Designing a minibinder for a mycobacterial thioesterase domain-containing protein

The surface this binder covers is a helical face flanked by strands and loops, including the start of the target chain. The target is a thioesterase domain-containing protein from Mycobacterium, possibly just one domain of it, and the binder has 91 residues.

Target sequence: MSYEPGPGAYNFAQLSGGSMAEMLDQTATHCGSLATGCPCPTLSMSVTILRAGTAKSYVATGRILKLTKTNAVLGADLDDDSGRRIATITVVSQLITDLGRLG

Starting binder: GRTFEFPSPEDIARSARVTRDAARRTVSVEYPIRLLDGRRRHVRETNAYDARGRQTGYVSELSRDGRSWVPILPPDASFLRRFKMRVPPAN

In silico complex, binder last:
């Protein structure tokens, strides 16, 4: 997913950690829903910031780490428009329904 | 395999159908996917724009048949005011 954060996403000319978490969480849970056909509401998340975010735009890439009957473990990586890794997330989510109830 | 990217960007680029408006902005991208349990679905990602060309909406939807669509992750309006999302060109 591609993002262009607005001025309110910044602290001291750097992308805020909370803004990174929002983009990463949305990307991870979207990836989970595409993979399973189920809503993936977040139970917990862990964000690791690796680099200051000073770019205009970013790309977040979702990953499937593990699936069970009732939960998903999801990841995402946030890269700036130069391809530098800015932050990563691990998300534990619910799987609200069985696989394939959506669509 | 511990992790993998899903859906595959290469698979999307190969199969995607792109709709553009008169200003050549991407309005929607539609592509087939296979769920991890083997079932097939269609995905549609859609942008909305205002008269100035600013993004005002995004939705991702699933369908079994390409006719009836269910949203899977529509961001709320607060998210969209803070983060412009772009549907990447498929090709």
């Amino acid at each position: 997913m591609s993002y262009e954060p607005g001025p309110g996403a910044y602290n001291f000319a750097q992308l805020s950690g909370g803004s990174m978490a929002e983009m990463l969480d949305q990307t991870a849970t979207h990836c989970g829903s595409l993979a399973t056909g189920c809503p993936c509401p977040t139970l917990s998340m862990s964000v690791t910031i690796l680099r200051a975010g000073t770019a205009k735009s970013y790309v977040a890439t979702g990953r499937i780490l593990k699936l069970t009957k009732t939960n998903a473990v999801l990841g995402a990586d946030l890269d700036d428009d130069s391809g530098r890794r800015i932050a990563t997330i691990t998300v534990v989510s619910q799987l609200i329904t069985d696989l394939g109830r959506l669509g | 395999g511990r992790t993998f990217e899903f859906p595959s960007p290469e698979d999307i680029a190969r199969s995607a159908r792109v709709t553009r408006d008169a200003a050549r902005r991407t309005v929607s991208v539609e592509y087939p996917i296979r769920l991890l349990d083997g079932r097939r679905r269609h995905v549609r990602e859609t942008n909305a724009y205002d008269a100035r060309g600013r993004q005002t909406g995004y939705v991702s939807e699933l369908s079994r048949d390409g006719r009836s669509w269910v949203p899977i992750l529509p961001p709320d309006a607060s998210f969209l005011r803070r983060f412009k999302m772009r549907v990447p060109p498929a090709n």

Each step changes the binder, working from the running best. All structures, and every gain, loss or neutral effect, are computed estimates rather than measurements.

Step 1 makes Glu5→Ala + Arg41→His. Loop residue Glu5 rests on target Thr61, and strand residue Arg41 grazes target Leu102 and Gly103. The pair is predicted to be damaging and is dropped. No reliable binding arrangement emerges, leaving the cause unclear.

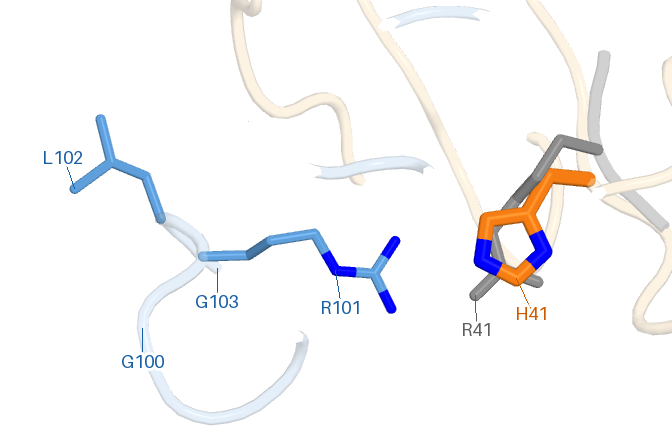
Arg41→His near target Leu102 and Gly103, with the old side chain gray, the new one orange and target residues blue. These views use one predicted model apiece and draw its polar contacts as dashes; the text follows the consensus of the predictions, so the two can differ.

Step 2 tries Phe6→Pro + Arg86→Lys, both in loops. Phe6 contacts target Leu34 and Ala35, while Arg86 forms a backbone hydrogen bond with target Ser2 and a salt bridge with target Glu4. Predicted binding is improved, and both changes are kept. Pro6 has no lasting contact, but Lys86 retains both links and also packs against target Ser2, perhaps fitting more snugly.

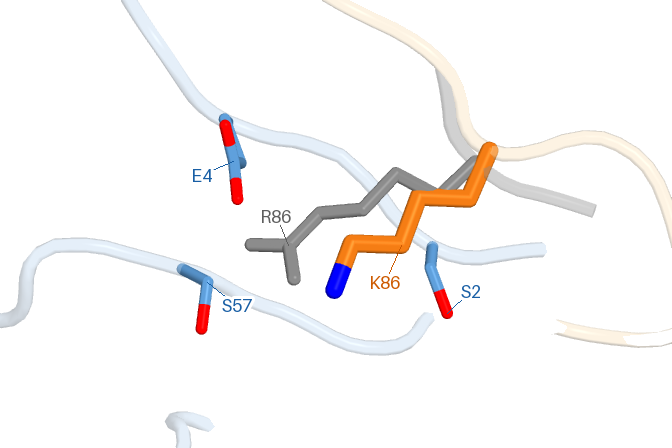
Arg86→Lys beside target Ser2 and Glu4.

Step 3 combines Phe4→Asn + Leu73→His + Phe83→Leu. Phe4 touches target Leu34 and Ala35, Leu73 meets target Met1, Gln26 and His30, and helical Phe83 covers target Pro5, Ala9, Ser19 and Met23. The variant is predicted to bind worse and is discarded. His73 and Leu83 add hydrogen bonds, but Asn4 only brushes target Ile64, so lost aromatic packing may outweigh them.

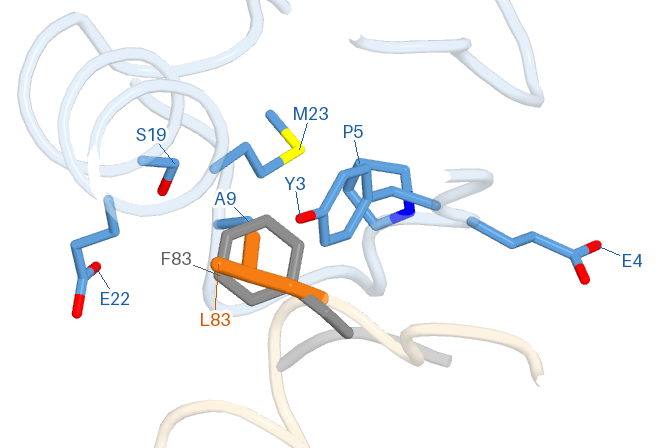
Phe83→Leu among target Pro5, Ala9, Ser19 and Met23.

Step 4 alters three strands with Arg41→Met + Tyr58→Val + Val70→Thr. Tyr58 contacts target Met1, and Val70 rests on target Leu102, which Arg41 grazes. Predicted binding is greatly reduced, so the running best stands. The binder cannot be placed reliably, possibly because a smaller residue 58 and a more polar residue 70 weaken packing.

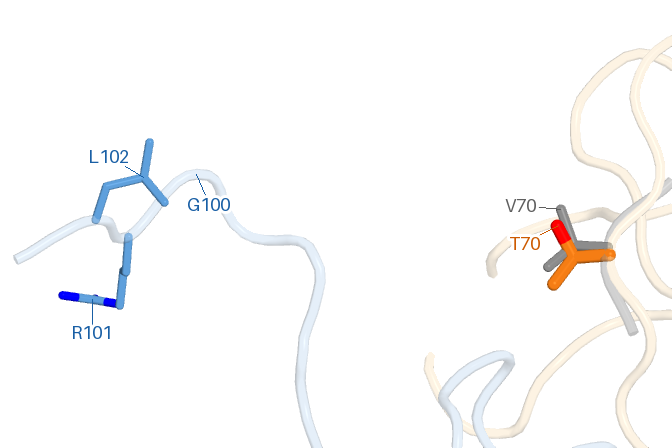
Val70→Thr near target Arg101 and Leu102.

Step 5 makes Arg39→Gln + Leu73→Arg + Met85→Thr. Arg39 skims target Thr36, Leu73 meets target Met1, Gln26 and His30, and Met85 touches target Tyr3 and Gln26. The set is predicted to be damaging and is dropped. Arg73 gains a salt bridge to target Asp25 but leaves Met1 and His30, and Thr85 loses target Gln26. The charge pair probably cannot replace that packing.

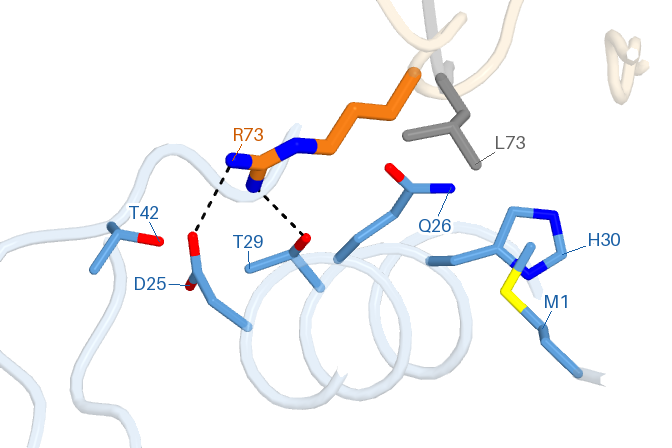
Leu73→Arg near target Asp25, Gln26, Thr29 and His30.

Step 6 tries Val70→Arg + Leu73→Tyr + Phe79→Leu. Val70 and Leu73 lie against target Leu102 and His30 respectively, and helical Phe79 spans target Tyr3, Glu22, Met23 and Gln26. Predicted binding is reduced, and nothing is kept. The binder shifts and Leu79 makes only glancing contact, suggesting that leucine underfills the ring's site.

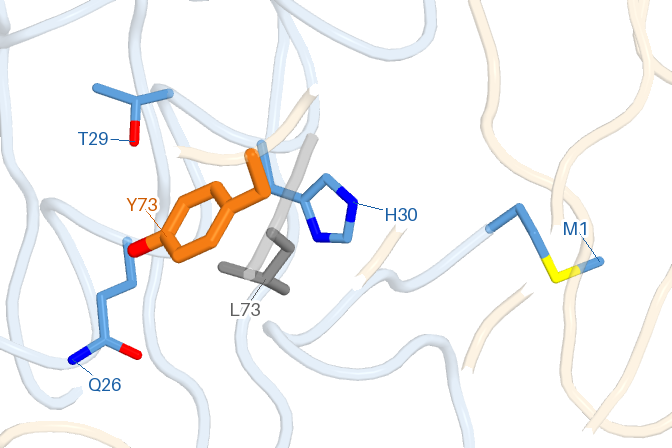
Leu73→Tyr beside target Gln26 and His30.

Step 7 combines Leu35→Asp + Tyr58→Val + Arg64→Ser. Strand residue Leu35 covers target Ala35, Thr36 and Gly37, Tyr58 touches target Met1, and Arg64 grazes target Gly103. The design is predicted to bind worse and is set aside. Asp35 hardly reaches the target, Val58 and Ser64 lack stable contacts, and binder Leu36 loses its backbone bond to target Ala35. A carboxylate likely suits this uncharged patch poorly.

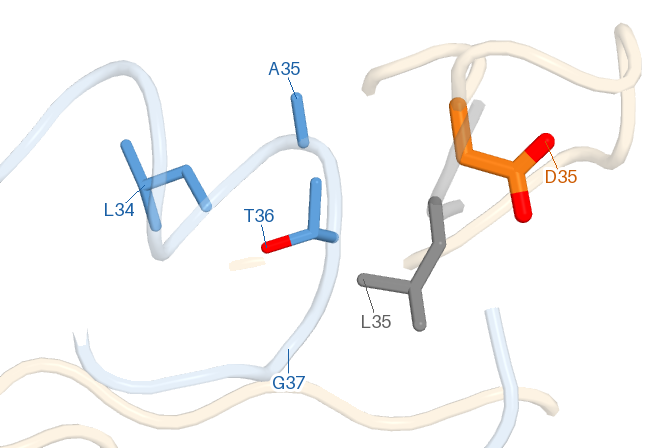
Leu35→Asp beside target Ala35, Thr36 and Gly37.

Step 8 makes Arg41→Lys + Leu62→Lys + Val70→Ala. Leu62 sits against target Gly37, while Val70 and, faintly, Arg41 touch target Leu102. The combination is predicted to be severely damaging and is dropped. No dependable complex results; stripping nonpolar surface from the strands may be responsible.

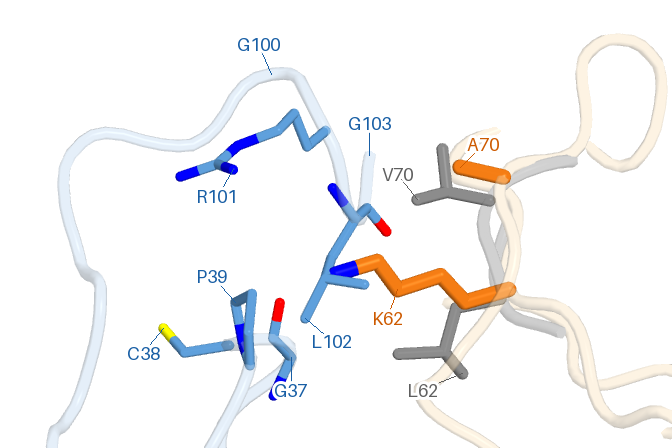
Leu62→Lys + Val70→Ala overlaid on the earlier pose, near target Gly37 and Leu102.

Step 9 tries Ile72→Ser + Leu73→Met + Lys86→Ile. Ile72 contacts target His30, Ser33 and Leu34, Leu73 also meets His30, and Lys86 links to target Ser2 and Glu4. Predicted binding is sharply reduced, and the running best stays. Placement is uncertain, though serine may be too small to cover the target helix.

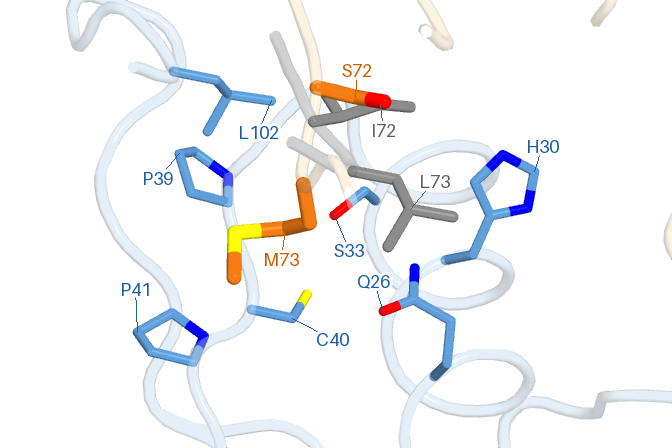
Ile72→Ser + Leu73→Met near target Gln26, His30 and Ser33.

Step 10 alters loops with Glu5→Gln + Pro74→Phe + Lys84→Arg. Only Lys84 has a consistent contact, a backbone bond to target Glu4. The set is predicted to be advantageous and becomes the running best. Arg84 keeps the bond and adds packing against Glu4, which may help. Gln5 and Phe74 have no stable contacts, though indirect effects remain possible.

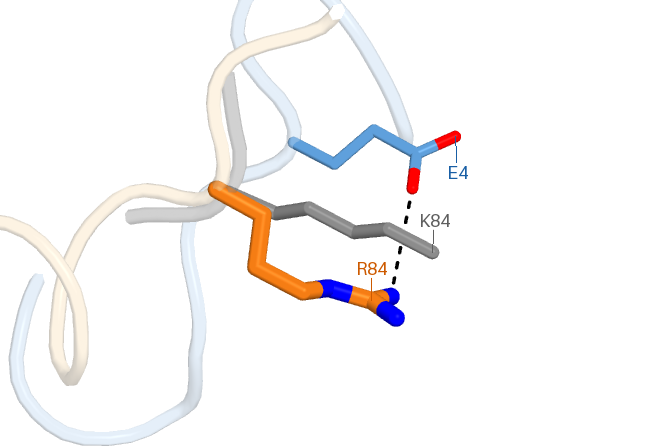
Lys84→Arg beside target Glu4.

Step 11 combines Phe4→Tyr + Arg41→Met + Arg82→Lys. Phe4 covers target Cys31, Leu34 and Ala35, Arg41 skims target Leu102, and Arg82 has a backbone bond to target Gly6 and a salt bridge to target Glu22. Predicted binding is essentially unchanged, and the set is not adopted. Tyr4 trades target Leu34 for Ile64, Met41 settles on Leu102, and Lys82 keeps both links. Retaining the ring and the charge at 82 plausibly preserves the interface.

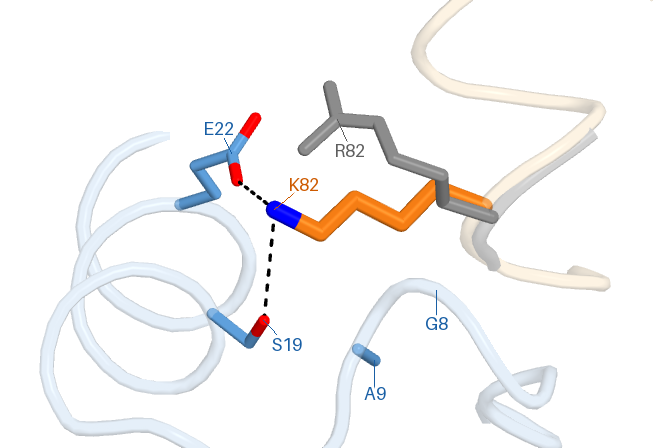
Arg82→Lys among target Gly8, Ala9, Ser19 and Glu22.

Step 12 makes Leu62→Gln + Ile72→Gln + Lys86→Ile. Leu62 touches target Gly37 and Leu102, Ile72 lies along the target helix, and Lys86 links to target Ser2 and Glu4. The changes are predicted to be tolerated, without gain, and are not kept. Gln62 hydrogen-bonds to the backbone of target Ser33, Gln72 still covers target His30 and Ser33, and Ile86 holds the Ser2 backbone bond. The lost salt bridge seems dispensable here.

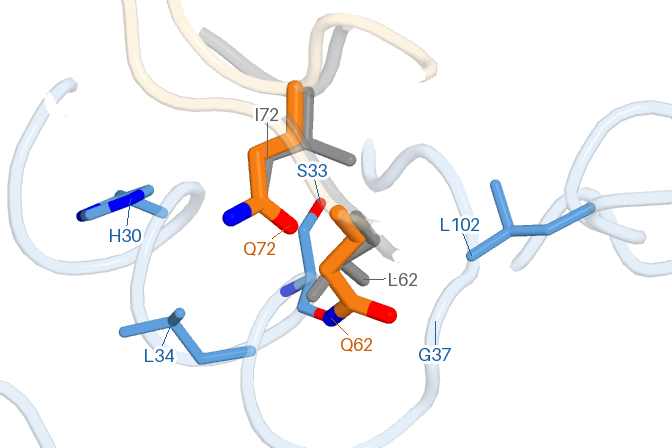
Leu62→Gln + Ile72→Gln near target His30, Ser33 and Leu102.

Step 13 tries Ser60→Gly + Arg84→Trp + Met85→Arg. Ser60 hydrogen-bonds to target His30, Arg84 to target Glu4, and Met85 touches target Met1 and Tyr3. The variant is predicted to bind worse and is discarded. Gly60 loses contact, Arg85 leaves Tyr3, and binder residues 84 and 86 lose their backbone bonds, which likely loosens the pairing with the target's first residues.

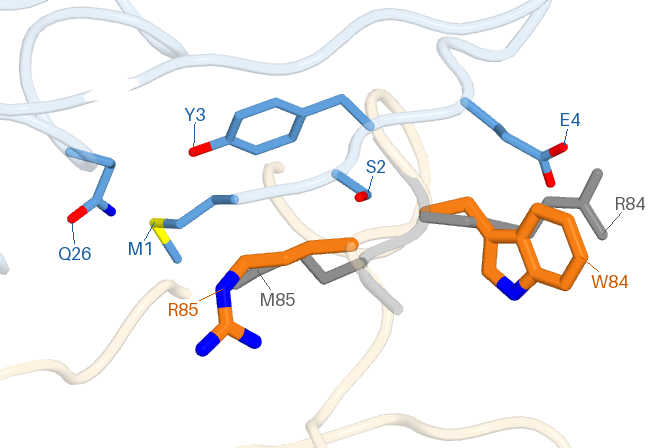
Arg84→Trp + Met85→Arg along target Met1 to Glu4.

Step 14 makes Arg2→Leu + Thr3→Asp + Val87→Thr, at loop positions lacking stable target contacts. Predicted binding is improved, and all three carry forward. Only Leu2 gains contacts, with target Ile64, Lys66 and Leu67, so added hydrophobic packing is the likeliest explanation, although it is not tested alone.

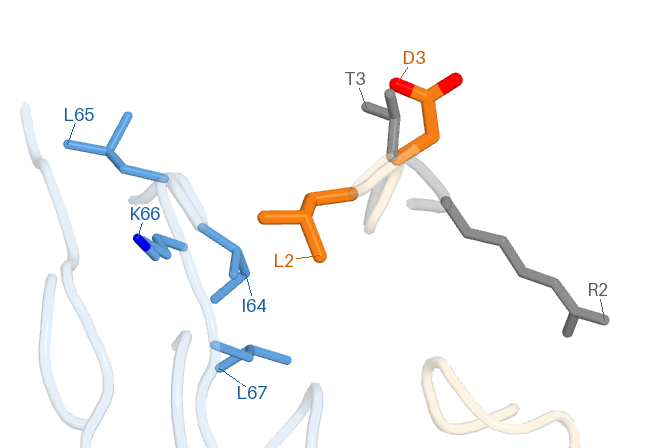
Arg2→Leu + Thr3→Asp beside target Ile64 to Leu67.

Step 15 combines Asp11→Glu + Ser60→Leu + Pro89→Val. Only strand residue Ser60 engages the target, at His30. The design is predicted to bind better and becomes the running best. Leu60 rests on target Leu34, while binder Tyr58 leaves target Met1 to hydrogen-bond with His30. The gain may come from adding nonpolar contact while His30 keeps a partner.

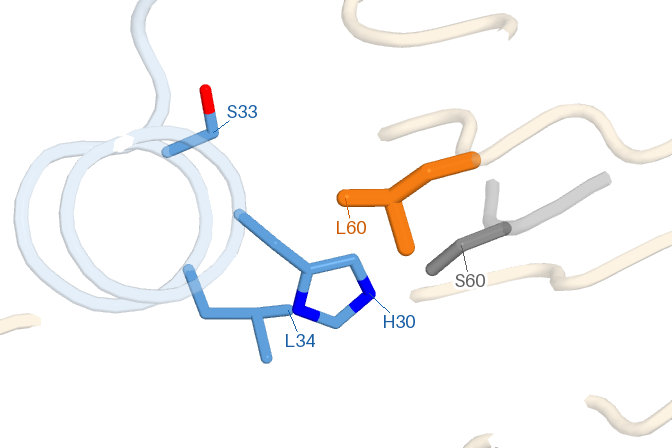
Ser60→Leu near target His30, Ser33 and Leu34.

Step 16 tries Glu45→Tyr + Phe83→Lys + Lys86→Glu. Glu45 brushes target His30, Phe83 nestles among target Tyr3, Ala9, Ser19, Glu22 and Met23, and Lys86 bonds to target Ser2. The set is predicted to be highly damaging and is dropped. No trustworthy arrangement emerges, perhaps because Lys83 brings charge into a partly nonpolar pocket and Glu86 repels target Glu4.

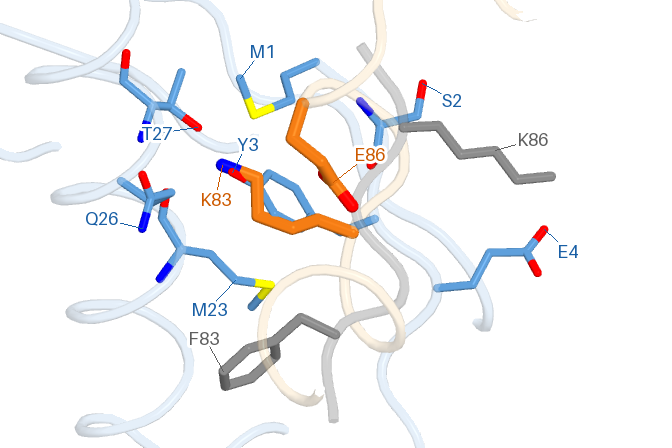
Phe83→Lys + Lys86→Glu overlaid on the earlier pose, near target Ser2, Tyr3, Glu4 and Met23.

Step 17 makes Phe4→Trp + Leu60→Tyr + Arg64→Glu. Phe4 and Leu60 both touch target Leu34, while Arg64 has no lasting contact. The variant is predicted to bind far worse and is discarded. Trp4 keeps its site, but Tyr60 turns to target Met1 and His30, binder Val43 loses Leu34, and binder Leu2 loses a backbone bond to target Ile64. The larger rings may displace their neighbours.

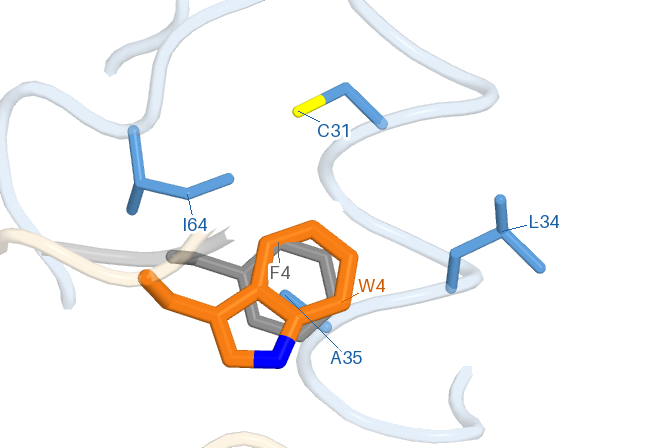
Phe4→Trp among target Cys31, Leu34, Ala35 and Ile64.

The overall best is the design from step 15, which also carries the changes from steps 2, 10 and 14. It is predicted to bind far better than the start, with a confidently modelled interface.

Final binder: GLDFQPPSPEEIARSARVTRDAARRTVSVEYPIRLLDGRRRHVRETNAYDARGRQTGYVLELSRDGRSWVPILFPDASFLRRFRMKTPVAN

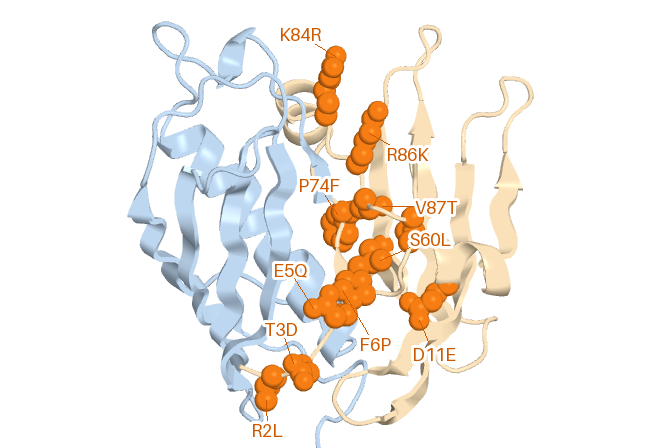
The final complex, with the target pale blue, the binder pale orange and side chains that differ from the start as orange spheres.

The predictions favor nonpolar cover for target Leu34 to Gly37, supplied by binder Phe4, Ile33, Leu35, Leu36, Val43 and Leu60, with Leu2 reaching the target strand at Ile64. They favor a hydrogen-bond partner for target His30, here Tyr58, with Leu73 alongside, and aromatic rings at binder 79 and 83 against target Tyr3 and Met23. A positive side chain at binder 82 pairs with target Glu22, while the backbone of binder 82 to 86 bonds to the target's first residues and Met85 packs beside them.

Because changes come in groups, individual preferences remain inferences. Glutamine at binder 62 and 72 and isoleucine at 86 appear acceptable together. The predictions disfavor sets that shrink Tyr58, Phe79 or Phe83, replace Val70 or Leu73, put charge at binder 35, 62, 83 or 85, or enlarge 4 and 60 together. New polar contacts do not reliably make up for lost packing.